# Designing a minibinder for an exposed strand and its flanking surfaces

An exposed β-strand offers backbone hydrogen bonds to a partner, but that partner must also fit the side chains on either side. At this site on the NADH:ubiquinone oxidoreductase 30kDa subunit domain-containing protein from the TACK group, these form a partly polar sheet face and a largely hydrophobic helix, with charged residues nearby.

Target sequence: MSVKVPSSMEELLKLIEEELKPIKVEVKNERRAYVEIRREDVRKAAKLMLDLFEPLRARLSTASAVDCRSHFEILYHFTISQFGAVLTMRCRVPRQRPRISSIADIIYGANFIEREIHDLFGIVFEGHPNLERLILPDDWPEGVYPLRRYG

Starting minibinder, 64 residues: MSKLKKIKVRITNPDKEFTPEELQEILEFLDIFLEIADEIPDRVAMVMEFGNGTTVTFIAKRVD

Co-folded model of the target and the binder:
């Protein structure tokens, strides 16, 4: 392990700020925090969090996606059982050609979640083993994504 | 200004029997989902995955 194990949410957030240099850290309360990162840092964030899974009894519990009209957001929610807390890593994805690197090869629990988000919003998770067929030639029929806002 | 949202829960394996621990996690993340949905006005989904490929998906859409 290449990182010092934090002993509190405050120390965890400080480690995150040092390692990821996020766009924004928003503390909701002692048990909830949001960290906005650049989408190009999503794999680095996943690797950092994986290193903390054992020492903090942490895991990827779920993920959310949002259509904000001007862009999409992806939110990965990590439960940090050692602190009784949830840390949410969020990032913006452009609406035109919405693409972000998959983390499913780093954190397997993301596999089915990323597939579901893709099916609902049309966000492409690059490198996801079950989505490579969806990056097909320009003559591929266009799908309607049920949770994407059209118009 | 529409603030009303239609909320839907989808389960990909409706015969799955969730353990009490799984149900507690579902309820805890429902609370987080509702917080996000209140913050962001249009469309939100949260996807929880359980072993064997079962997913529970919370969906909120603003009523137009």
């Amino acid at each position: 392990m290449s990182v010092k194990v934090p002993s509190s949410m405050e120390e965890l957030l400080k480690l995150i700020e040092e390692e990821l240099k996020p766009i924004k850290v928003e503390v909701k309360n002692e048990r909830r925090a949001y960290v906005e990162i650049r989408r190009e840092d999503v794999r680095k964030a996943a690797k950092l969090m994986l290193d903390l899974f054992e020492p903090l009894r942490a895991r990827l519990s779920t993920a959310s996606a949002v259509d904000c009209r001007s862009h999409f957001e992806i939110l990965y929610h990590f439960t940090i059982s050692q602190f009784g807390a949830v840390l949410t890593m969020r990032c913006r994805v452009p609406r035109q050609r919405p693409r972000i690197s998959s983390i499913a090869d780093i954190i397997y629990g993301a596999n089915f979640i990323e597939r579901e988000i893709h099916d609902l919003f049309g966000i492409v998770f690059e490198g996801h083993p079950n989505l490579e067929r969806l990056i097909l030639p320009d003559d591929w029929p266009e799908g309607v994504y049920p949770l994407r806002r059209y118009g | 200004m529409s603030k009303l949202k239609k909320i839907k829960v989808r389960i990909t394996n409706p015969d799955k029997e969730f353990t009490p621990e799984e149900l507690q996690e579902i309820l805890e993340f429902l609370d987080i989902f509702l917080e996000i949905a209140d913050e962001i006005p249009d469309r939100v989904a949260m996807v929880m995955e359980f072993g064997n490929g079962t997913t529970v998906t919370f969906i909120a859409k603003r009523v137009d």

The binder pairs its second strand with the target backbone at Ala63, Ala65 and Asp67, and lays its helix across the target's sheet. All structures and binding effects described here are computed predictions, not laboratory measurements.

## R10K

Arg10, in the binder's first strand, forms a salt bridge with target Glu116. With lysine here, predicted binding is essentially unchanged, and the starting design remains the running best. Lys10 keeps the bridge, suggesting that either cation serves.

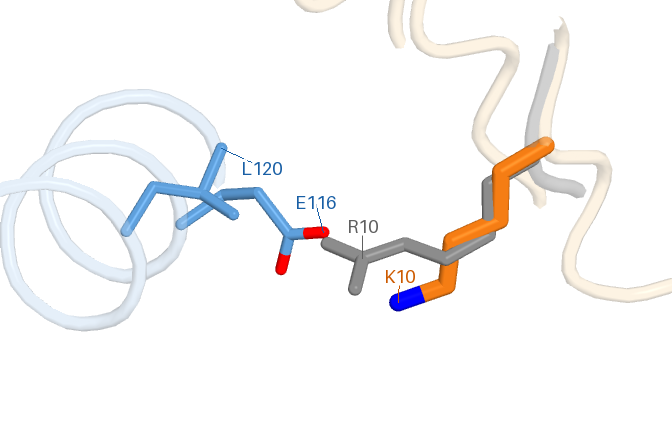
R10K near target Glu116 and Leu120, with the old side chain gray, the new one orange and target residues blue. In every panel, a dashed line is a polar contact in that particular model; only those that persist from model to model count as bonds in the text.

## I32L+E35F

On the binder's helix, Ile32 rests against target Arg32 and Val86, while Glu35 forms a salt bridge with target Arg32 and a hydrogen bond with Tyr34. The double swap is predicted to be deleterious.

Leu32 trades target Val86 for His77, and Phe35 lies against target Lys28 and Tyr34. Aromatic packing may not repay the lost polar bonds, though either swap could be responsible.

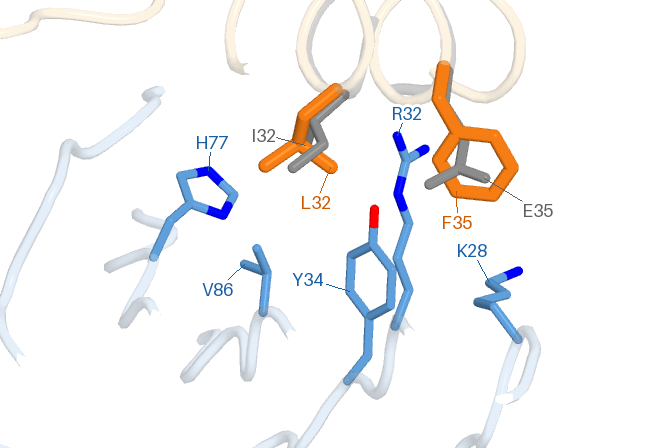
I32L+E35F among target Lys28, Arg32, Tyr34, His77 and Val86.

## I36M

Ile36, on the same helix, only grazes target Tyr34, Ser64, Val66, Leu75 and His77. Methionine is predicted to be neutral and is not kept. It brushes the same residues except Val66, so its flexible chain apparently finds no closer fit.

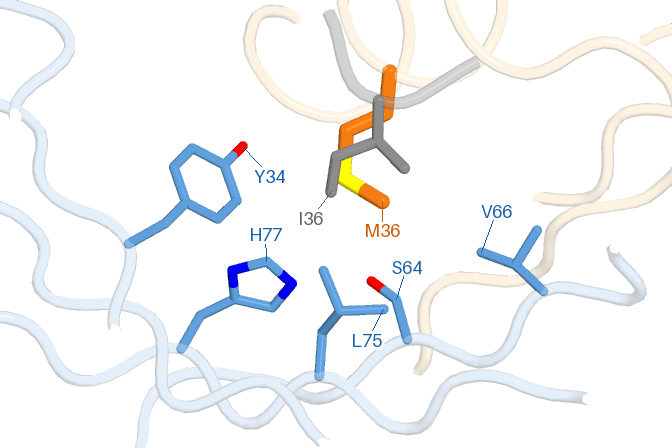
I36M facing target Tyr34, Ser64, Val66, Leu75 and His77.

## I32G

This swap removes the side chain that binder Ile32 sets against target Arg32 and Val86. The modelled interaction gets much weaker. Gly32 hardly reaches Arg32, and binder Glu35 loses its hydrogen bond to target Tyr34. Lost packing and glycine's tendency to loosen helices probably both contribute.

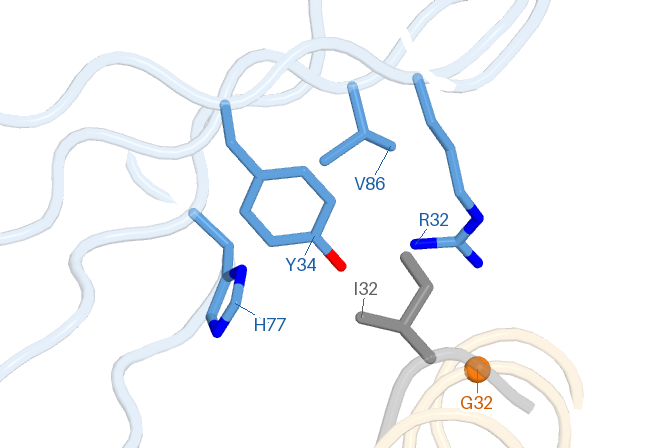
I32G beside target Arg32, Tyr34, His77 and Val86.

## V47I

Val47, in the binder's pairing strand, hydrogen-bonds through its backbone to target Thr62 and Ala63, and touches Ile113 and Glu116 on the target's helix. The isoleucine variant is expected to be a stronger binder and becomes the running best.

Ile47 retains those contacts and also reaches target Ile117. The extra carbon likely fills hydrophobic space while preserving the β-branching that suits a strand.

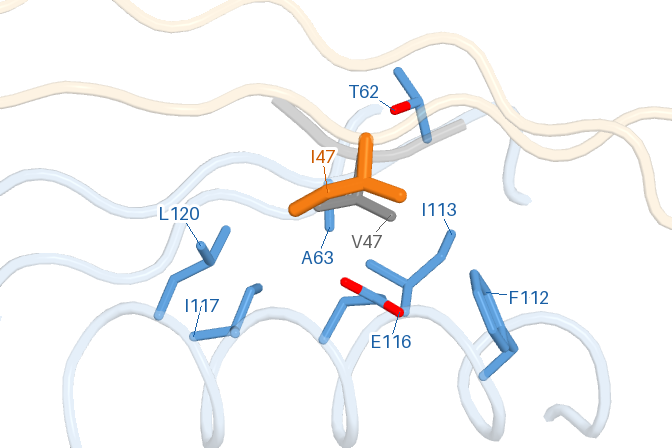
V47I with target Thr62, Ala63, Ile113, Glu116 and Ile117.

## F29L+I47S

Phe29, on the binder's helix, covers target Ser61, Thr62, His77 and Val86, while binder Ile47 meets target Ile113, Glu116 and Ile117. When both are swapped, predicted binding is reduced.

Leu29 reaches only Thr62. Ser47 hydrogen-bonds to Glu116 and touches target Phe112, but loses both isoleucines and the backbone pairing with target Ala63. Poorer packing at either position could explain the decline.

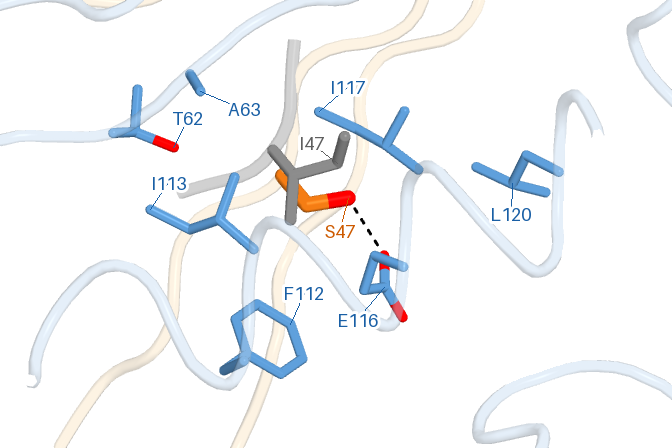
I47S with target Phe112, Ile113, Glu116 and Ile117.

## M46H

Met46 projects from the other face of the binder's pairing strand onto target Thr62 and His77. Histidine here is predicted to be very harmful.

His46 keeps both neighbors and adds hydrogen bonds to target Thr62 and Ser64. However, binder Phe29 loses contact with His77, and binder Asp42 loses its backbone bond to target Asp67. Burying a polar ring means stripping away water, a cost the new bonds may not cover.

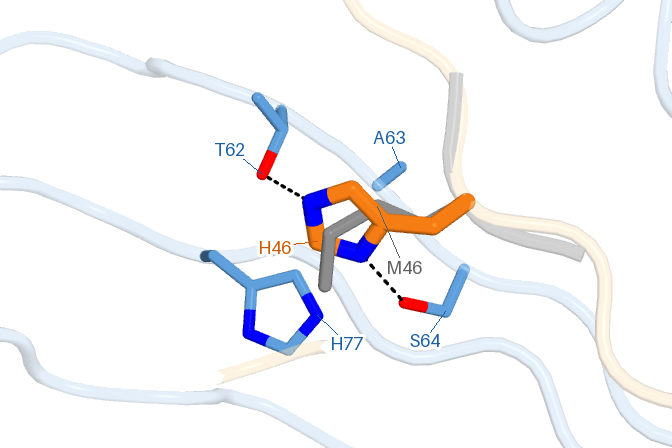
M46H beside target Thr62, Ala63, Ser64 and His77.

## F29W

Tryptophan enlarges the ring that binder Phe29 lays on target Ser61, Thr62, His77 and Val86. Predicted binding is sharply reduced.

Trp29 additionally reaches target Thr79, but binder Ile32 loses Val86, and binder Glu35 loses its hydrogen bond to target Tyr34. The larger ring may disturb how the binder sits on the sheet.

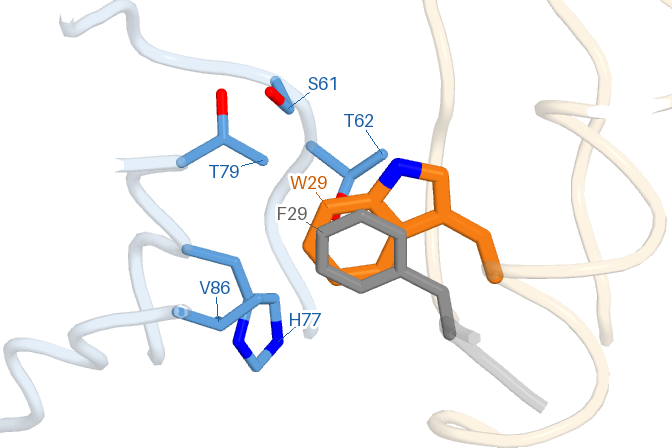
F29W against target Ser61, Thr62, His77, Thr79 and Val86.

## I40N+E49D

In the running best, loop residue Ile40 has no lasting contact with the target, and Glu49 of the pairing strand touches target Phe112. Together the swaps are predicted to be beneficial, and they join V47I in the running best.

Asn40 also makes no lasting contact, and Asp49 still touches Phe112. The contacts do not explain the gain, and neither swap can be credited alone.

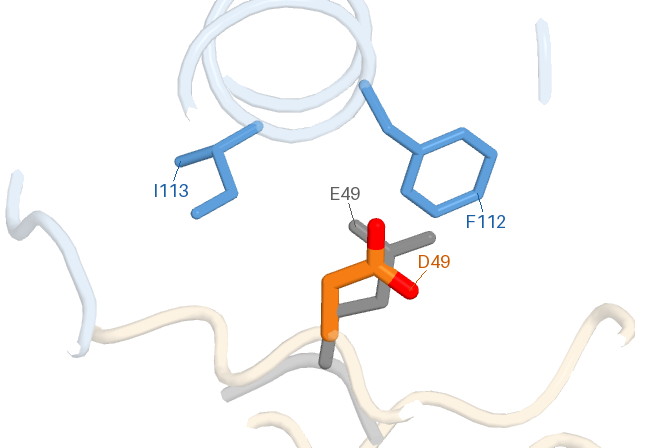
E49D near target Phe112 and Ile113.

## M46H+D49E

Binder Met46 lies on target Thr62 and His77, and binder Asp49 on target Phe112. Swapping both gives a variant expected to be a weaker binder.

His46 again hydrogen-bonds to target Thr62 and Ser64, while Glu49 touches target Ile113 instead of Phe112. Histidine is the natural suspect, but this variant cannot separate the effects.

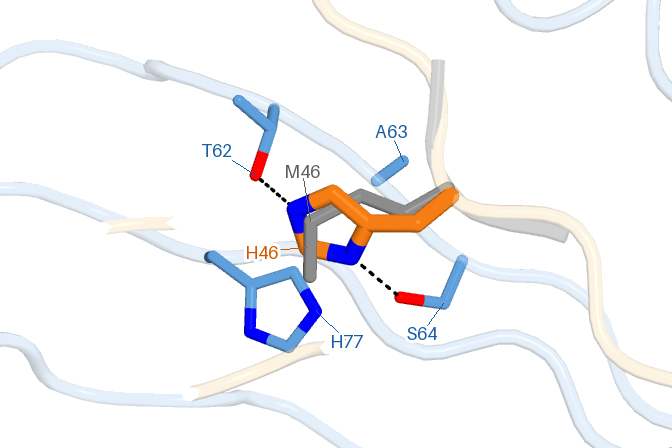
M46H, from M46H+D49E, with target Thr62, Ser64 and His77.

## M46H with Asp49 retained

Here only binder Met46, the neighbor of target Thr62 and His77, changes. The modelled interaction gets weaker, so histidine alone suffices for a decline in this background too. Its hydrogen bonds to target Thr62 and Ser64 return, but binder Ile47 loses its backbone bond to Thr62. Flexible, nonpolar methionine seems the better fit.

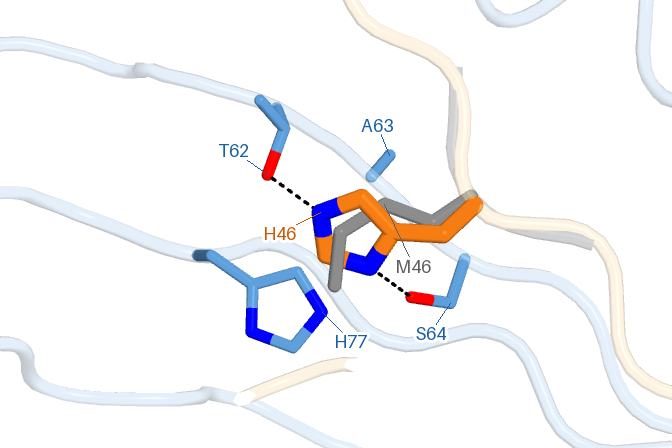
M46H alone, near target Thr62, Ser64 and His77.

## M46P

Proline now replaces binder Met46, in mid-strand against target Thr62 and His77. This is predicted to be strongly deleterious. The binder cannot be placed reliably, so the new contacts are unknown. Proline lacks a backbone NH and restricts the chain's shape, which probably disrupts the strand.

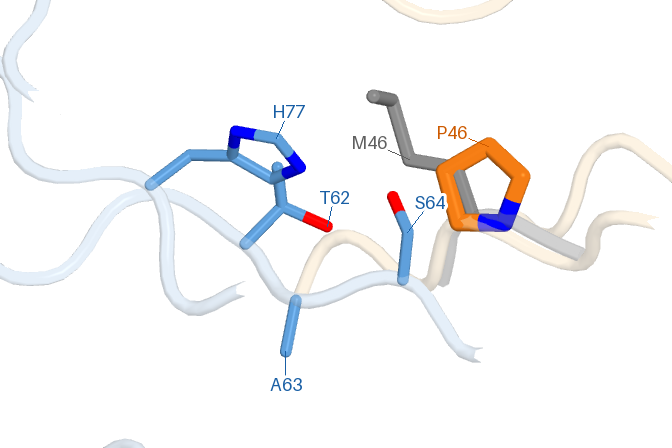
M46P with target Thr62, Ala63, Ser64 and His77.

## E17K+F29W

Binder Glu17 sits in a loop without persistent target contact, whereas Phe29 meets target Ser61, Thr62, His77 and Val86. The pair of swaps is predicted to be harmful.

Lys17 finds no partner. Trp29 again adds target Thr79, while Thr62 loses its packing with binder Met46 and its bond to the backbone of binder Ile47. Crowding by tryptophan would fit its earlier result.

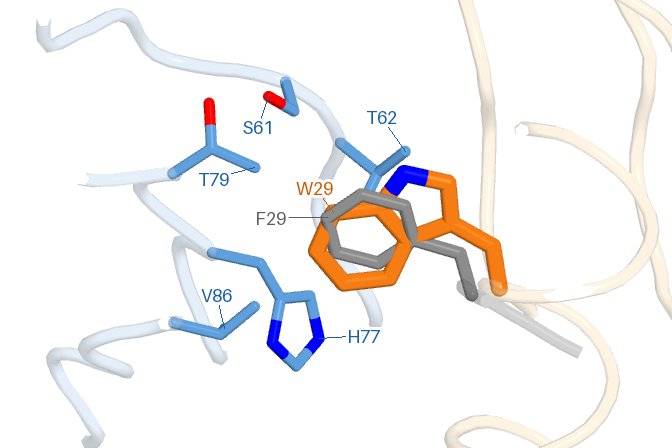
F29W, from E17K+F29W, near target Thr62, His77 and Thr79.

## I59L

Ile59, in the binder's third strand, leans on Leu147 in a target loop. Leucine is predicted to be harmless but brings no gain, so Ile59 stays. Leu59 only skims Leu147, suggesting that the exact fit matters little here.

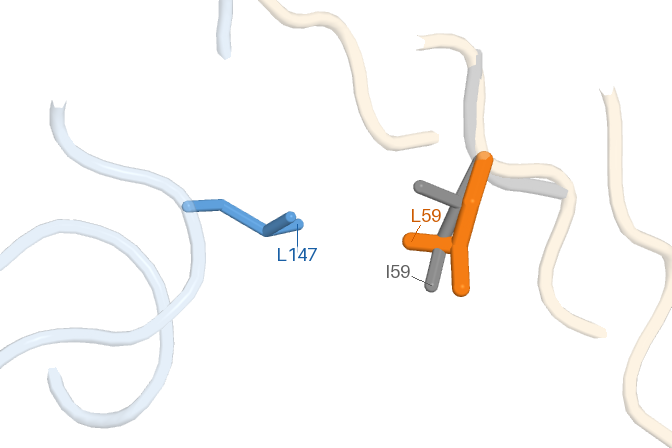
I59L beside target Leu147.

## D49F

Binder Asp49 touches target Phe112, and this swap gives it an aromatic ring of its own. Predicted binding is reduced. Phe49 still touches Phe112, but binder Thr55 no longer does, so the ring may merely displace an existing contact.

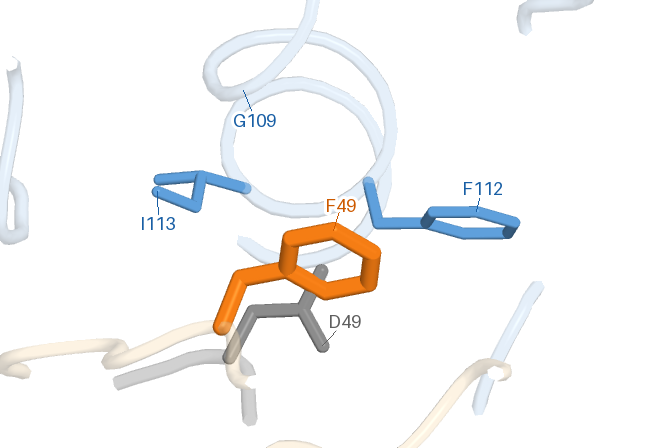
D49F near target Gly109, Phe112 and Ile113.

## F29W+N52D

The swap of binder Phe29, over target Ser61, Thr62, His77 and Val86, now comes with one at binder Asn52, a loop residue with no regular target partner. The modelled interaction gets weaker.

Asp52 stays unengaged, Trp29 again reaches target Thr79, and binder Asp49 loses target Phe112. The lost contacts differ among the tryptophan variants, but excess bulk is a plausible common cause.

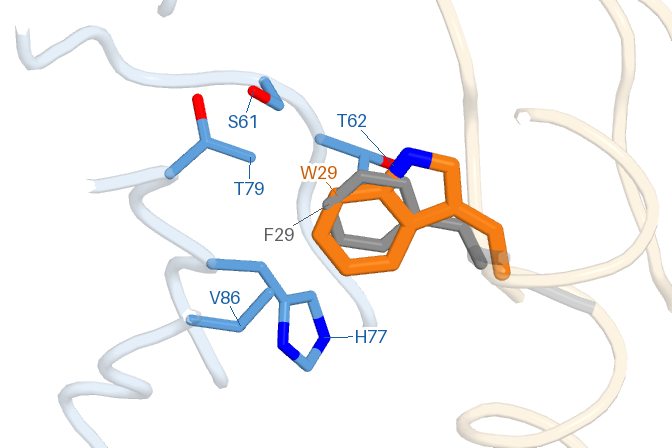
F29W, from F29W+N52D, near target Thr62, His77 and Thr79.

## Q24K+I59L

Gln24, on the binder's helix, makes no sustained target contact, and binder Ile59 rests on target Leu147. With both swapped, predicted binding is about unchanged, and the running best stands. Lys24 gains no partner and Leu59 touches Leu147, consistent with both positions tolerating these swaps.

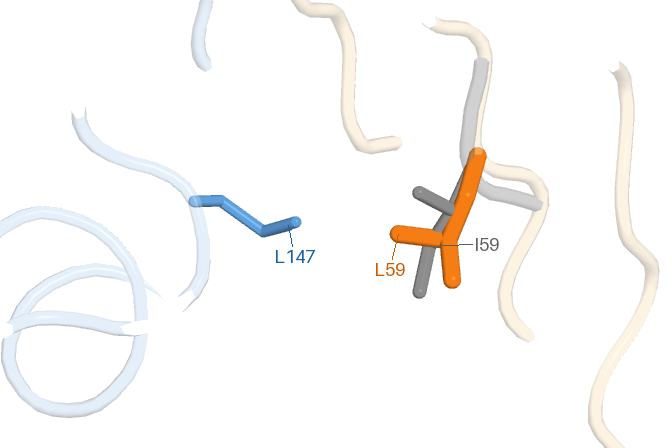
I59L, from Q24K+I59L, beside target Leu147.

## The resulting design: I40N+V47I+E49D

The overall best sequence: MSKLKKIKVRITNPDKEFTPEELQEILEFLDIFLEIADENPDRVAMIMDFGNGTTVTFIAKRVD

This design is expected to be a much stronger binder than the start, and its interface is predicted with confidence.

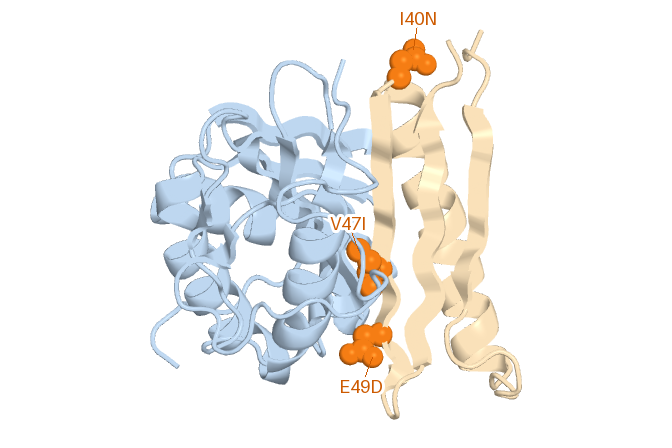
The whole complex, with the target pale blue, the binder pale orange and the side chains changed by I40N+V47I+E49D as orange spheres.

## What this target wants from a binder

The predictions favor a binder strand paired with target Ala63, Ala65 and Asp67, bearing nonpolar side chains on both faces. Binder position 47 does best with isoleucine, reaching target Ile113 and Ile117, and position 46 with methionine, against target Thr62 and His77.

On the binder's helix, they favor phenylalanine at 29, with isoleucine at 32 and glutamate at 35 beside target Arg32. Binder Asn40 and Asp49 are favored as a pair, while positions 10, 36 and 59 tolerate conservative swaps.

The predictions argue against histidine or proline at binder position 46, glycine at 32, tryptophan at 29, phenylalanine at 49, and shrinking 29 and 47 together. An added hydrogen bond or a larger ring is best judged by what happens to the whole interface around it.